Mutational analysis of a nanobody designed against a YdhG-like protein

The target was a bacterial YdhG-like domain-containing protein.

Target sequence: MELTSDSKVDEVFKSYPKEVKQQMLHLRKLVLKTASEIEDLEILEETLKWGEPSYVTKHGSTLRMDWKQKNPEQYAMYFKCTSKLVETFKVVFKDKFNFEKSRAILFNLDEKIPETELKECITMALTYHKIKQLPLLGT

Starting nanobody, numbered sequentially along the chain: QLQLVESGGGLVQAGGSMRLSCAASRNIDTYRVGWHRQAPGKQRELVAKIFYGAIIYADSVKGRFTISRDNTKNTVYLQMNSLKVEDTAVYYCAASEGLLSDPYWGQGTQVTVSS

Predicted structure:
Amino acid sequence: MELTSDSKVDEVFKSYPKEVKQQMLHLRKLVLKTASEIEDLEILEETLKWGEPSYVTKHGSTLRMDWKQKNPEQYAMYFKCTSKLVETFKVVFKDKFNFEKSRAILFNLDEKIPETELKECITMALTYHKIKQLPLLGT
Amino acid sequence: QLQLVESGGGLVQAGGSMRLSCAASRNIDTYRVGWHRQAPGKQRELVAKIFYGAIIYADSVKGRFTISRDNTKNTVYLQMNSLKVEDTAVYYCAASEGLLSDPYWGQGTQVTVSS
């Protein structure tokens, strides 16, 4: 896997408040590690979309992450709301995650992330167009 | 290497019930686990699949078959009710670790439904 990263992404991660910076870096690390484990994924693009760290692959749906000052005790991973991603996550993982509508997985600052389950969500996003025709995205 | 062993097959009259078991050689809690079947001269087809809270059934078995798992025994079950002659097949257990990974297969167990 080849990583293409916009230099401005590092600046965004450095700019997160001290209280959430490690959590955001942990999400970044999980995305990068998960992408490296996908056999047929050649290129991962790490960029900014609307100022948010964003992850783009040839056959995926764009995955984003951010922390918002208006909700300072939460951070999030975002998925395209018109995709089947979050609605599938709700069926498969149920109450292992907190969701926002059809667009996000929400995390509290002090919670332990279910990493195995989140890596499944990341994989589904990064390969979305390969699996979107399958029942429950190939679960 | 993961090993899967099916059991519980045999001969049953139409309208009857039967339960198949798939015992795994190690923990498969995070695996996609399913039952497939292959009738003579036909292609192998998905019957049922389970992954976390997600369960999928083939249309031909909905309402008659139930897939379940016991994580304490590393075992997945297929409860088959209201059996029909067309359910006659070799039933295979399959488990895959990743979304795009090749599955491990059991050796299969014969189910024969007589009229």
């Amino acid at each position: 896997m080849e990583l293409t990263s916009d230099s401005k992404v590092d600046e965004v991660f450095k700019s997160y408040p001290k209280e959430v910076k490690q959590q955001m870096l942990h999400l970044r690390k999980l995305v990068l590690k998960t992408a490296s484990e996908i056999e047929d994924l050649e290129i991962l693009e790490e960029t900014l979309k609307w100022g948010e760290p964003s992850y783009v692959t040839k056959h995926g749906s764009t995955l984003r992450m951010d922390w918002k000052q208006k909700n300072p005790e939460q951070y999030a991973m975002y998925f395209k709301c018109t995709s089947k991603l979050v609605e599938t996550f709700k069926v498969v993982f149920k109450d292992k995650f907190n969701f926002e509508k059809s667009r996000a997985i929400l995390f509290n600052l002090d919670e332990k992330i279910p990493e195995t389950e989140l890596k499944e969500c990341i994989t589904m996003a990064l390969t979305y167009h390969k699996i979107k025709q399958l029942p429950l995205l190939g679960t | 290497q993961l090993q899967l062993v099916e059991s519980g097959g045999g001969l049953v009259q139409a309208g009857g019930s039967m339960r198949l078991s798939c015992a795994a050689s190690r923990n498969i809690d995070t695996y996609r686990v399913g039952w497939h079947r292959q009738a003579p001269g036909k292609q192998r087809e998905l019957v049922a699949k389970i992954f976390y809270g997600a369960i999928i059934y083939a249309d031909s078995v909905k309402g008659r078959f139930t897939i379940s798992r016991d994580n304490t025994k590393n075992t997945v079950y297929l409860q088959m009710n209201s059996l029909k002659v067309e359910d006659t097949a070799v039933y295979y257990c399959a488990a895959s670790e990743g979304l795009l990974s090749d599955p491990y297969w059991g050796q299969g167990t014969q189910v024969t439904v007589s009229s």

All structures and effects on binding described here were predicted by computation, and none was measured experimentally.

(1) The mutation F51->L, in CDR2 of the nanobody, was predicted to diminish binding relative to the starting design, which served as the template. F51 had rested against target residues V92, E120 and T139, whereas the leucine design could not be placed reliably on the target. Leucine is also hydrophobic, so the loss suggested that the size or flat shape of the ring mattered.

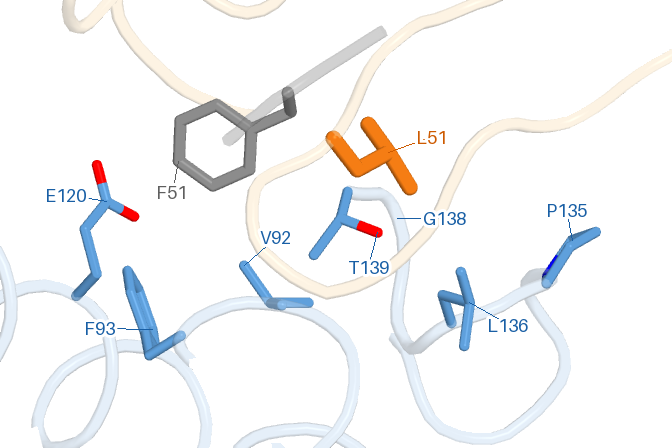
F51->L overlaid on the template pose near target V92, E120 and T139, with the old side chain in gray, the new one in orange and target residues in blue. The close-ups each come from a single predicted structure, whose polar contacts are dashed; the description keeps to bonds found in a majority of the models.

(2) With A54->N, also in CDR2, the design scored below the template. The methyl group of A54 had made a nonpolar contact with target V92. No dependable arrangement emerged for asparagine, whose larger, polar side chain was probably a poor match for the space beside that valine.

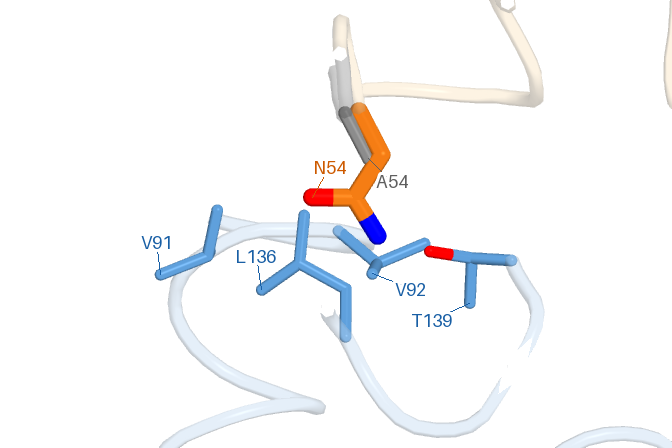
A54->N superimposed on the template pose, beside target V91, V92, L136 and T139.

(3) Predicted affinity fell with the CDR2 mutation Y52->I. The tyrosine had lain against target V92, F93, K96 and E117 and formed a hydrogen bond with E117. The mutant's binding mode was uncertain, but an isoleucine side chain offers neither a broad ring nor a hydrogen-bonding group, and either absence could have been costly.

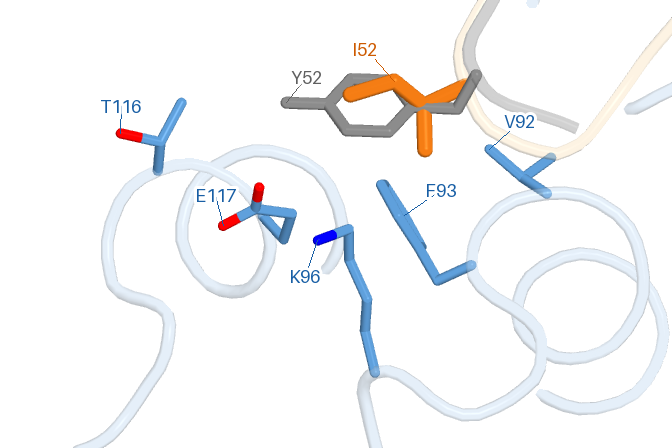
Y52->I laid onto the template pose, among target V92, F93, K96 and E117.

(4) The A54->W design came out behind in the prediction. It replaced the small contact with target V92 by a bulky indole, and the complex was no longer well defined. Since a polar amide and a large aromatic group had both fared worse than alanine, limited room seemed a likelier explanation than polarity alone.

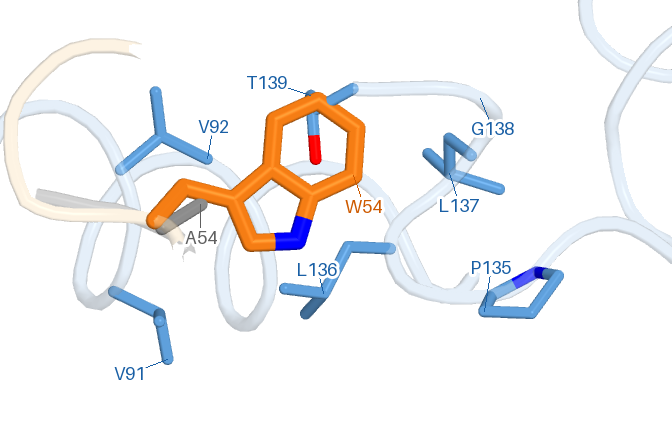
A54->W overlaid on the template pose, with target V91, V92 and the segment from P135 to T139.

(5) F51->Y was expected to give a weaker binder than the template. Tyrosine retained the ring that had met target V92, E120 and T139, yet its own contacts could not be established. The added hydroxyl may have crowded the site, or been shielded from water without finding a hydrogen-bond partner.

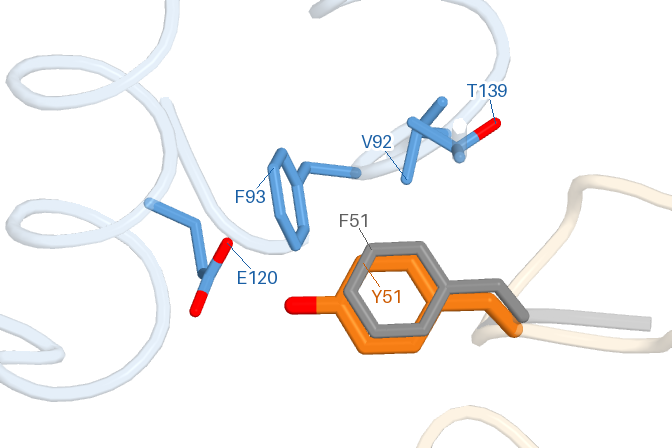
F51->Y with target V92, F93, E120 and T139.

(6) In CDR3, L99->K lowered the predicted affinity. L99 had occupied a largely nonpolar patch formed by target M124, I131 and G138, and the lysine design had no trustworthy placement. A charged amine is costly to remove from water, which plausibly made it unsuitable for this surface.

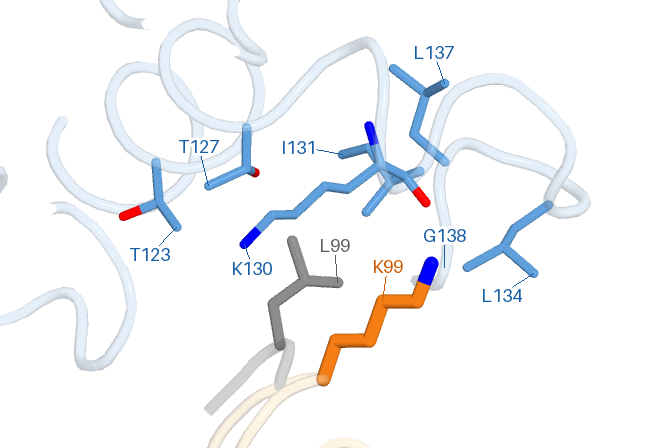
L99->K superimposed on the template pose, near target T123, K130, I131 and G138.

(7) The design carrying G53->P in CDR2 scored below the template. G53 had formed a main-chain hydrogen bond with the backbone of target V92. Proline lacks an amide hydrogen and tightly restricts backbone angles, so it may have disrupted that bond or the turn presenting it, although the mutant complex was too uncertain to show this.

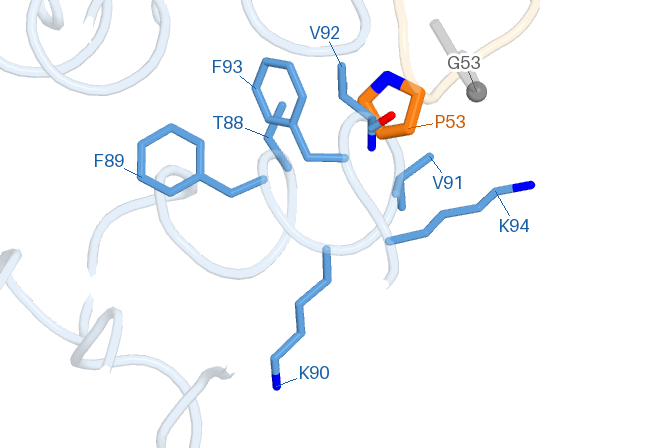
G53->P laid onto the template pose, alongside target residues T88 to K94.

(8) Predicted binding weakened with F51->N. The aromatic packing against target V92, E120 and T139 gave way to a poorly determined interface, presumably because a short polar amide could not fill the same space. Phenylalanine had now ranked above aliphatic, hydroxylated and small polar replacements.

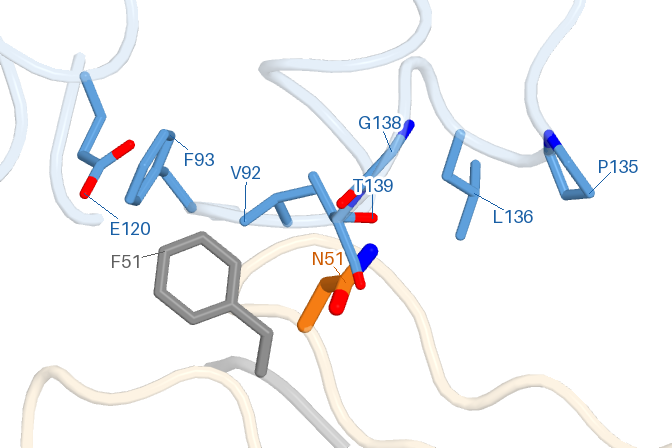
F51->N overlaid on the template pose, with target V92, F93, E120 and T139.

(9) Y52->K came out behind in the prediction, and the starting design remained the template. Lysine might in principle have paired with target E117, the tyrosine's hydrogen-bond partner, but no reliable model supported such a pairing. The mutation also removed the ring from target V92 and F93 and may have brought a like charge close to target K96.

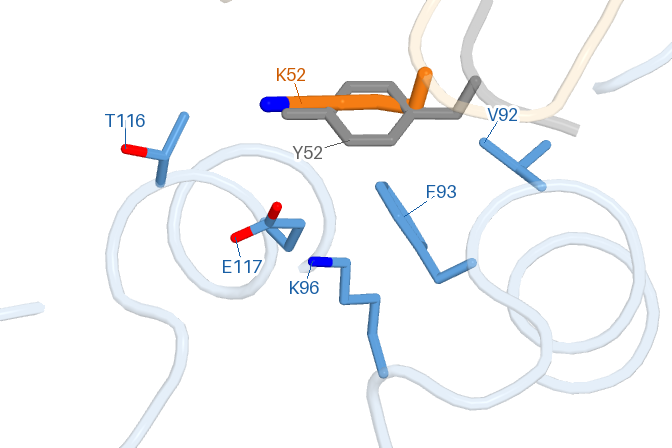
Y52->K among target V92, F93, K96, T116 and E117.

(10) G53->A was predicted to boost binding greatly, and this design became the template. A53 kept the backbone hydrogen bond with target V92 and added packing against target K94. Alanine retains the amide hydrogen that proline lacks while being less flexible than glycine, so the gain may have reflected a steadier loop as well as the new contact.

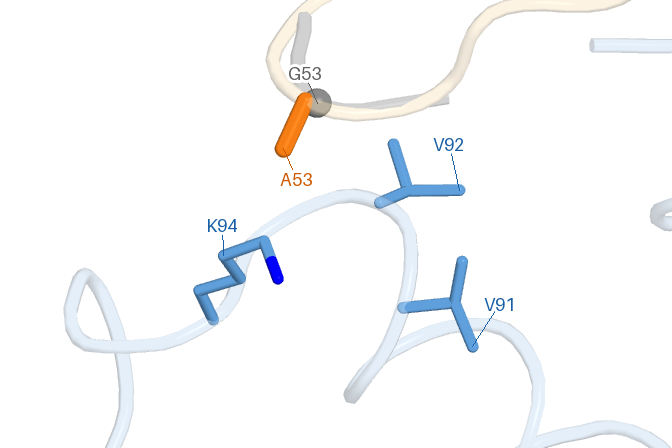
G53->A beside target V91, V92 and K94.

(11) Introduced together, Y52->F and A53->D scored far below the new template. The first removed the hydroxyl available for bonding to target E117, and the second put a carboxylate where alanine had fitted beside target V92 and K94. The design lacked a credible binding geometry, despite the possibility of a charge pair with that lysine. Neither mutation was tested alone, so the loss could not be assigned to either.

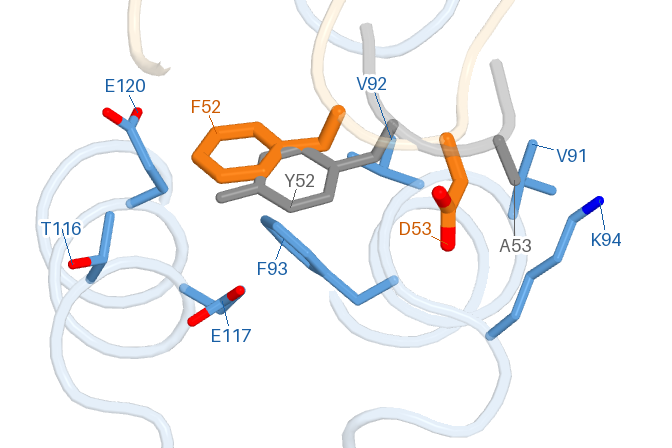
Y52->F and A53->D with target V92, F93, K94 and E117.

(12) Predicted affinity fell sharply with A54->M. Methionine is nonpolar and flexible, and might have been expected to preserve alanine's contact with target V92, but the nanobody's position became uncertain. Together with the asparagine and tryptophan designs, this pointed to a site with little tolerance for larger side chains.

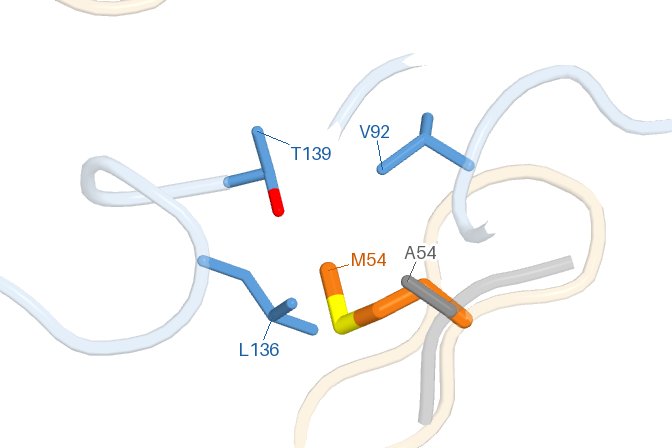
A54->M near target V92, L136 and T139.

(13) The A53->I design was expected to be a much weaker binder than the template. Neither the backbone bond to target V92 nor the packing against target K94 could be confirmed in it. The benefit of adding a methyl group thus did not extend to a bulky, β-branched residue, which may have crowded the target or strained the CDR2 turn.

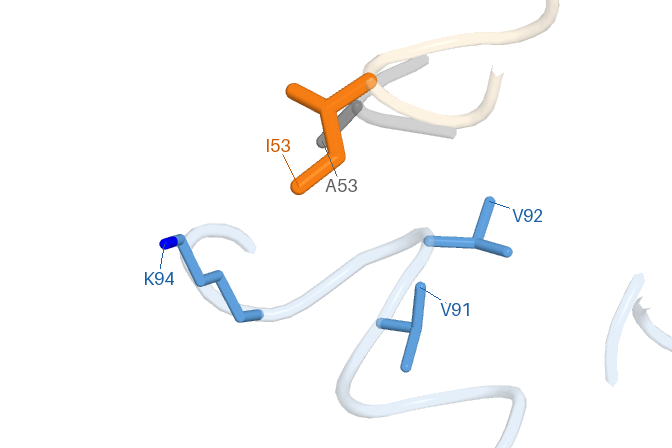
A53->I beside target V91, V92 and K94.

(14) The paired CDR3 mutations L99->I and D102->P came out ahead in the prediction, and both joined A53 in the template. Beforehand, L99 had touched target T123, M124, I131 and G138; of these, I99 retained M124 and I131. Nanobody residue 102 made no persistent contact as either aspartate or proline, so the contacts did not explain the gain. Proline may have stiffened the loop, or isoleucine may have fitted better, but their effects were not separated.

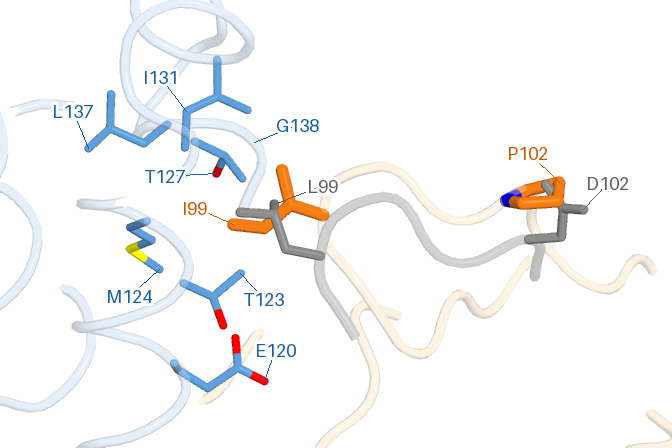
L99->I and D102->P, shown with target T123, M124, I131 and G138.

(15) Y52->L was predicted to diminish binding severely. Leucine could not reproduce the tyrosine's side-chain hydrogen bond to target E117, and no clear interface replaced the packing on target V92, F93 and K96. As with isoleucine at this position, hydrophobic character alone appeared insufficient.

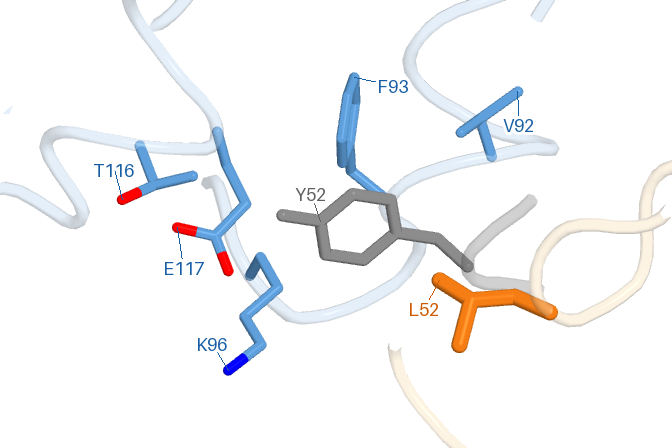
Y52->L among target V92, F93, K96 and E117.

(16) Predicted affinity rose with G98->K in CDR3, and the mutation was retained. Glycine had made no lasting contact, while lysine only grazed target E37; the neighbouring nanobody residue I99 also regained its contact with target G138. Attraction to the glutamate or a shift in the loop could have contributed, but so marginal a contact did not establish a salt bridge.

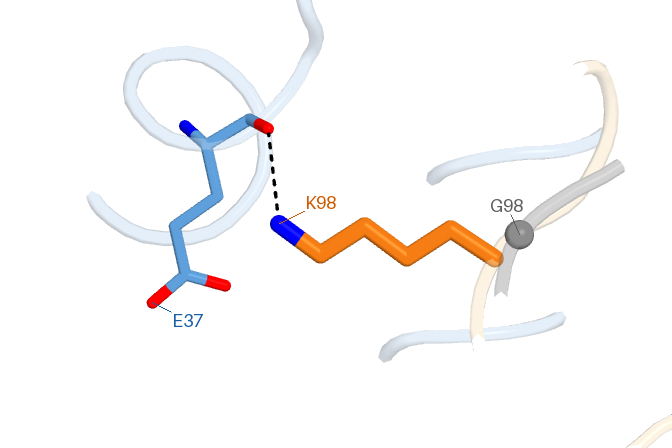
G98->K with target E37.

The best design overall combined G53->A, G98->K, L99->I and D102->P. It scored far above the starting nanobody, and its interface was modelled with confidence.

Final sequence: QLQLVESGGGLVQAGGSMRLSCAASRNIDTYRVGWHRQAPGKQRELVAKIFYAAIIYADSVKGRFTISRDNTKNTVYLQMNSLKVEDTAVYYCAASEKILSPPYWGQGTQVTVSS

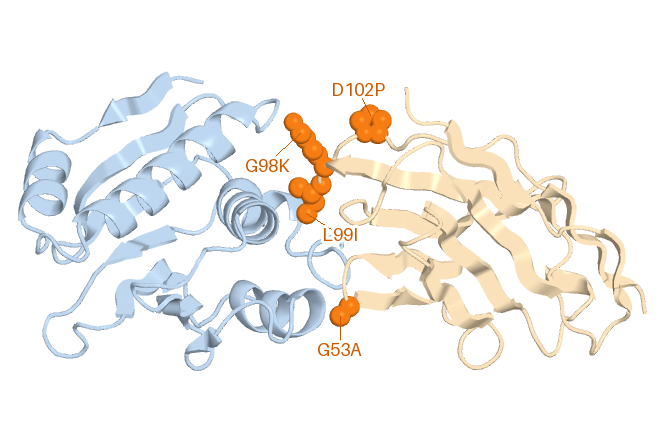
The whole final complex, with the target in pale blue, the nanobody in pale orange and the side chains that differ from the start as orange spheres.

Taken together, the predictions favored a binder whose CDR2 fitted closely around target V92. The preferred arrangement had phenylalanine at position 51, against target V92, E120 and T139, and tyrosine at 52, combining ring packing with a hydrogen bond to target E117. Alanine was preferred at both 53 and 54. The former bonded to the backbone of target V92 and touched target K94, while the latter supplied a small nonpolar contact with V92.

Other contacts were present in both the starting and final complexes, although alternatives were never tested. In CDR1, T30 lay against target T116, and R32 formed a salt bridge with target E120 and a hydrogen bond to the backbone of target G138. In CDR2, K49 bonded to the backbone of target T139, and I56 covered target P135 and L136.

In CDR3, the favored design presented nonpolar side chains to the surface around target I131. Both I99 and L100 met that residue in the final model, with I99 also reaching target G138 and L100 reaching target K130. Lysine was preferred to glycine at nanobody position 98, whereas P102 was supported only in combination with I99. The predictions argued against replacing either CDR2 aromatic residue with the alternatives tried, enlarging residue 54, placing proline or isoleucine at 53, or putting lysine into the nonpolar contact at 99.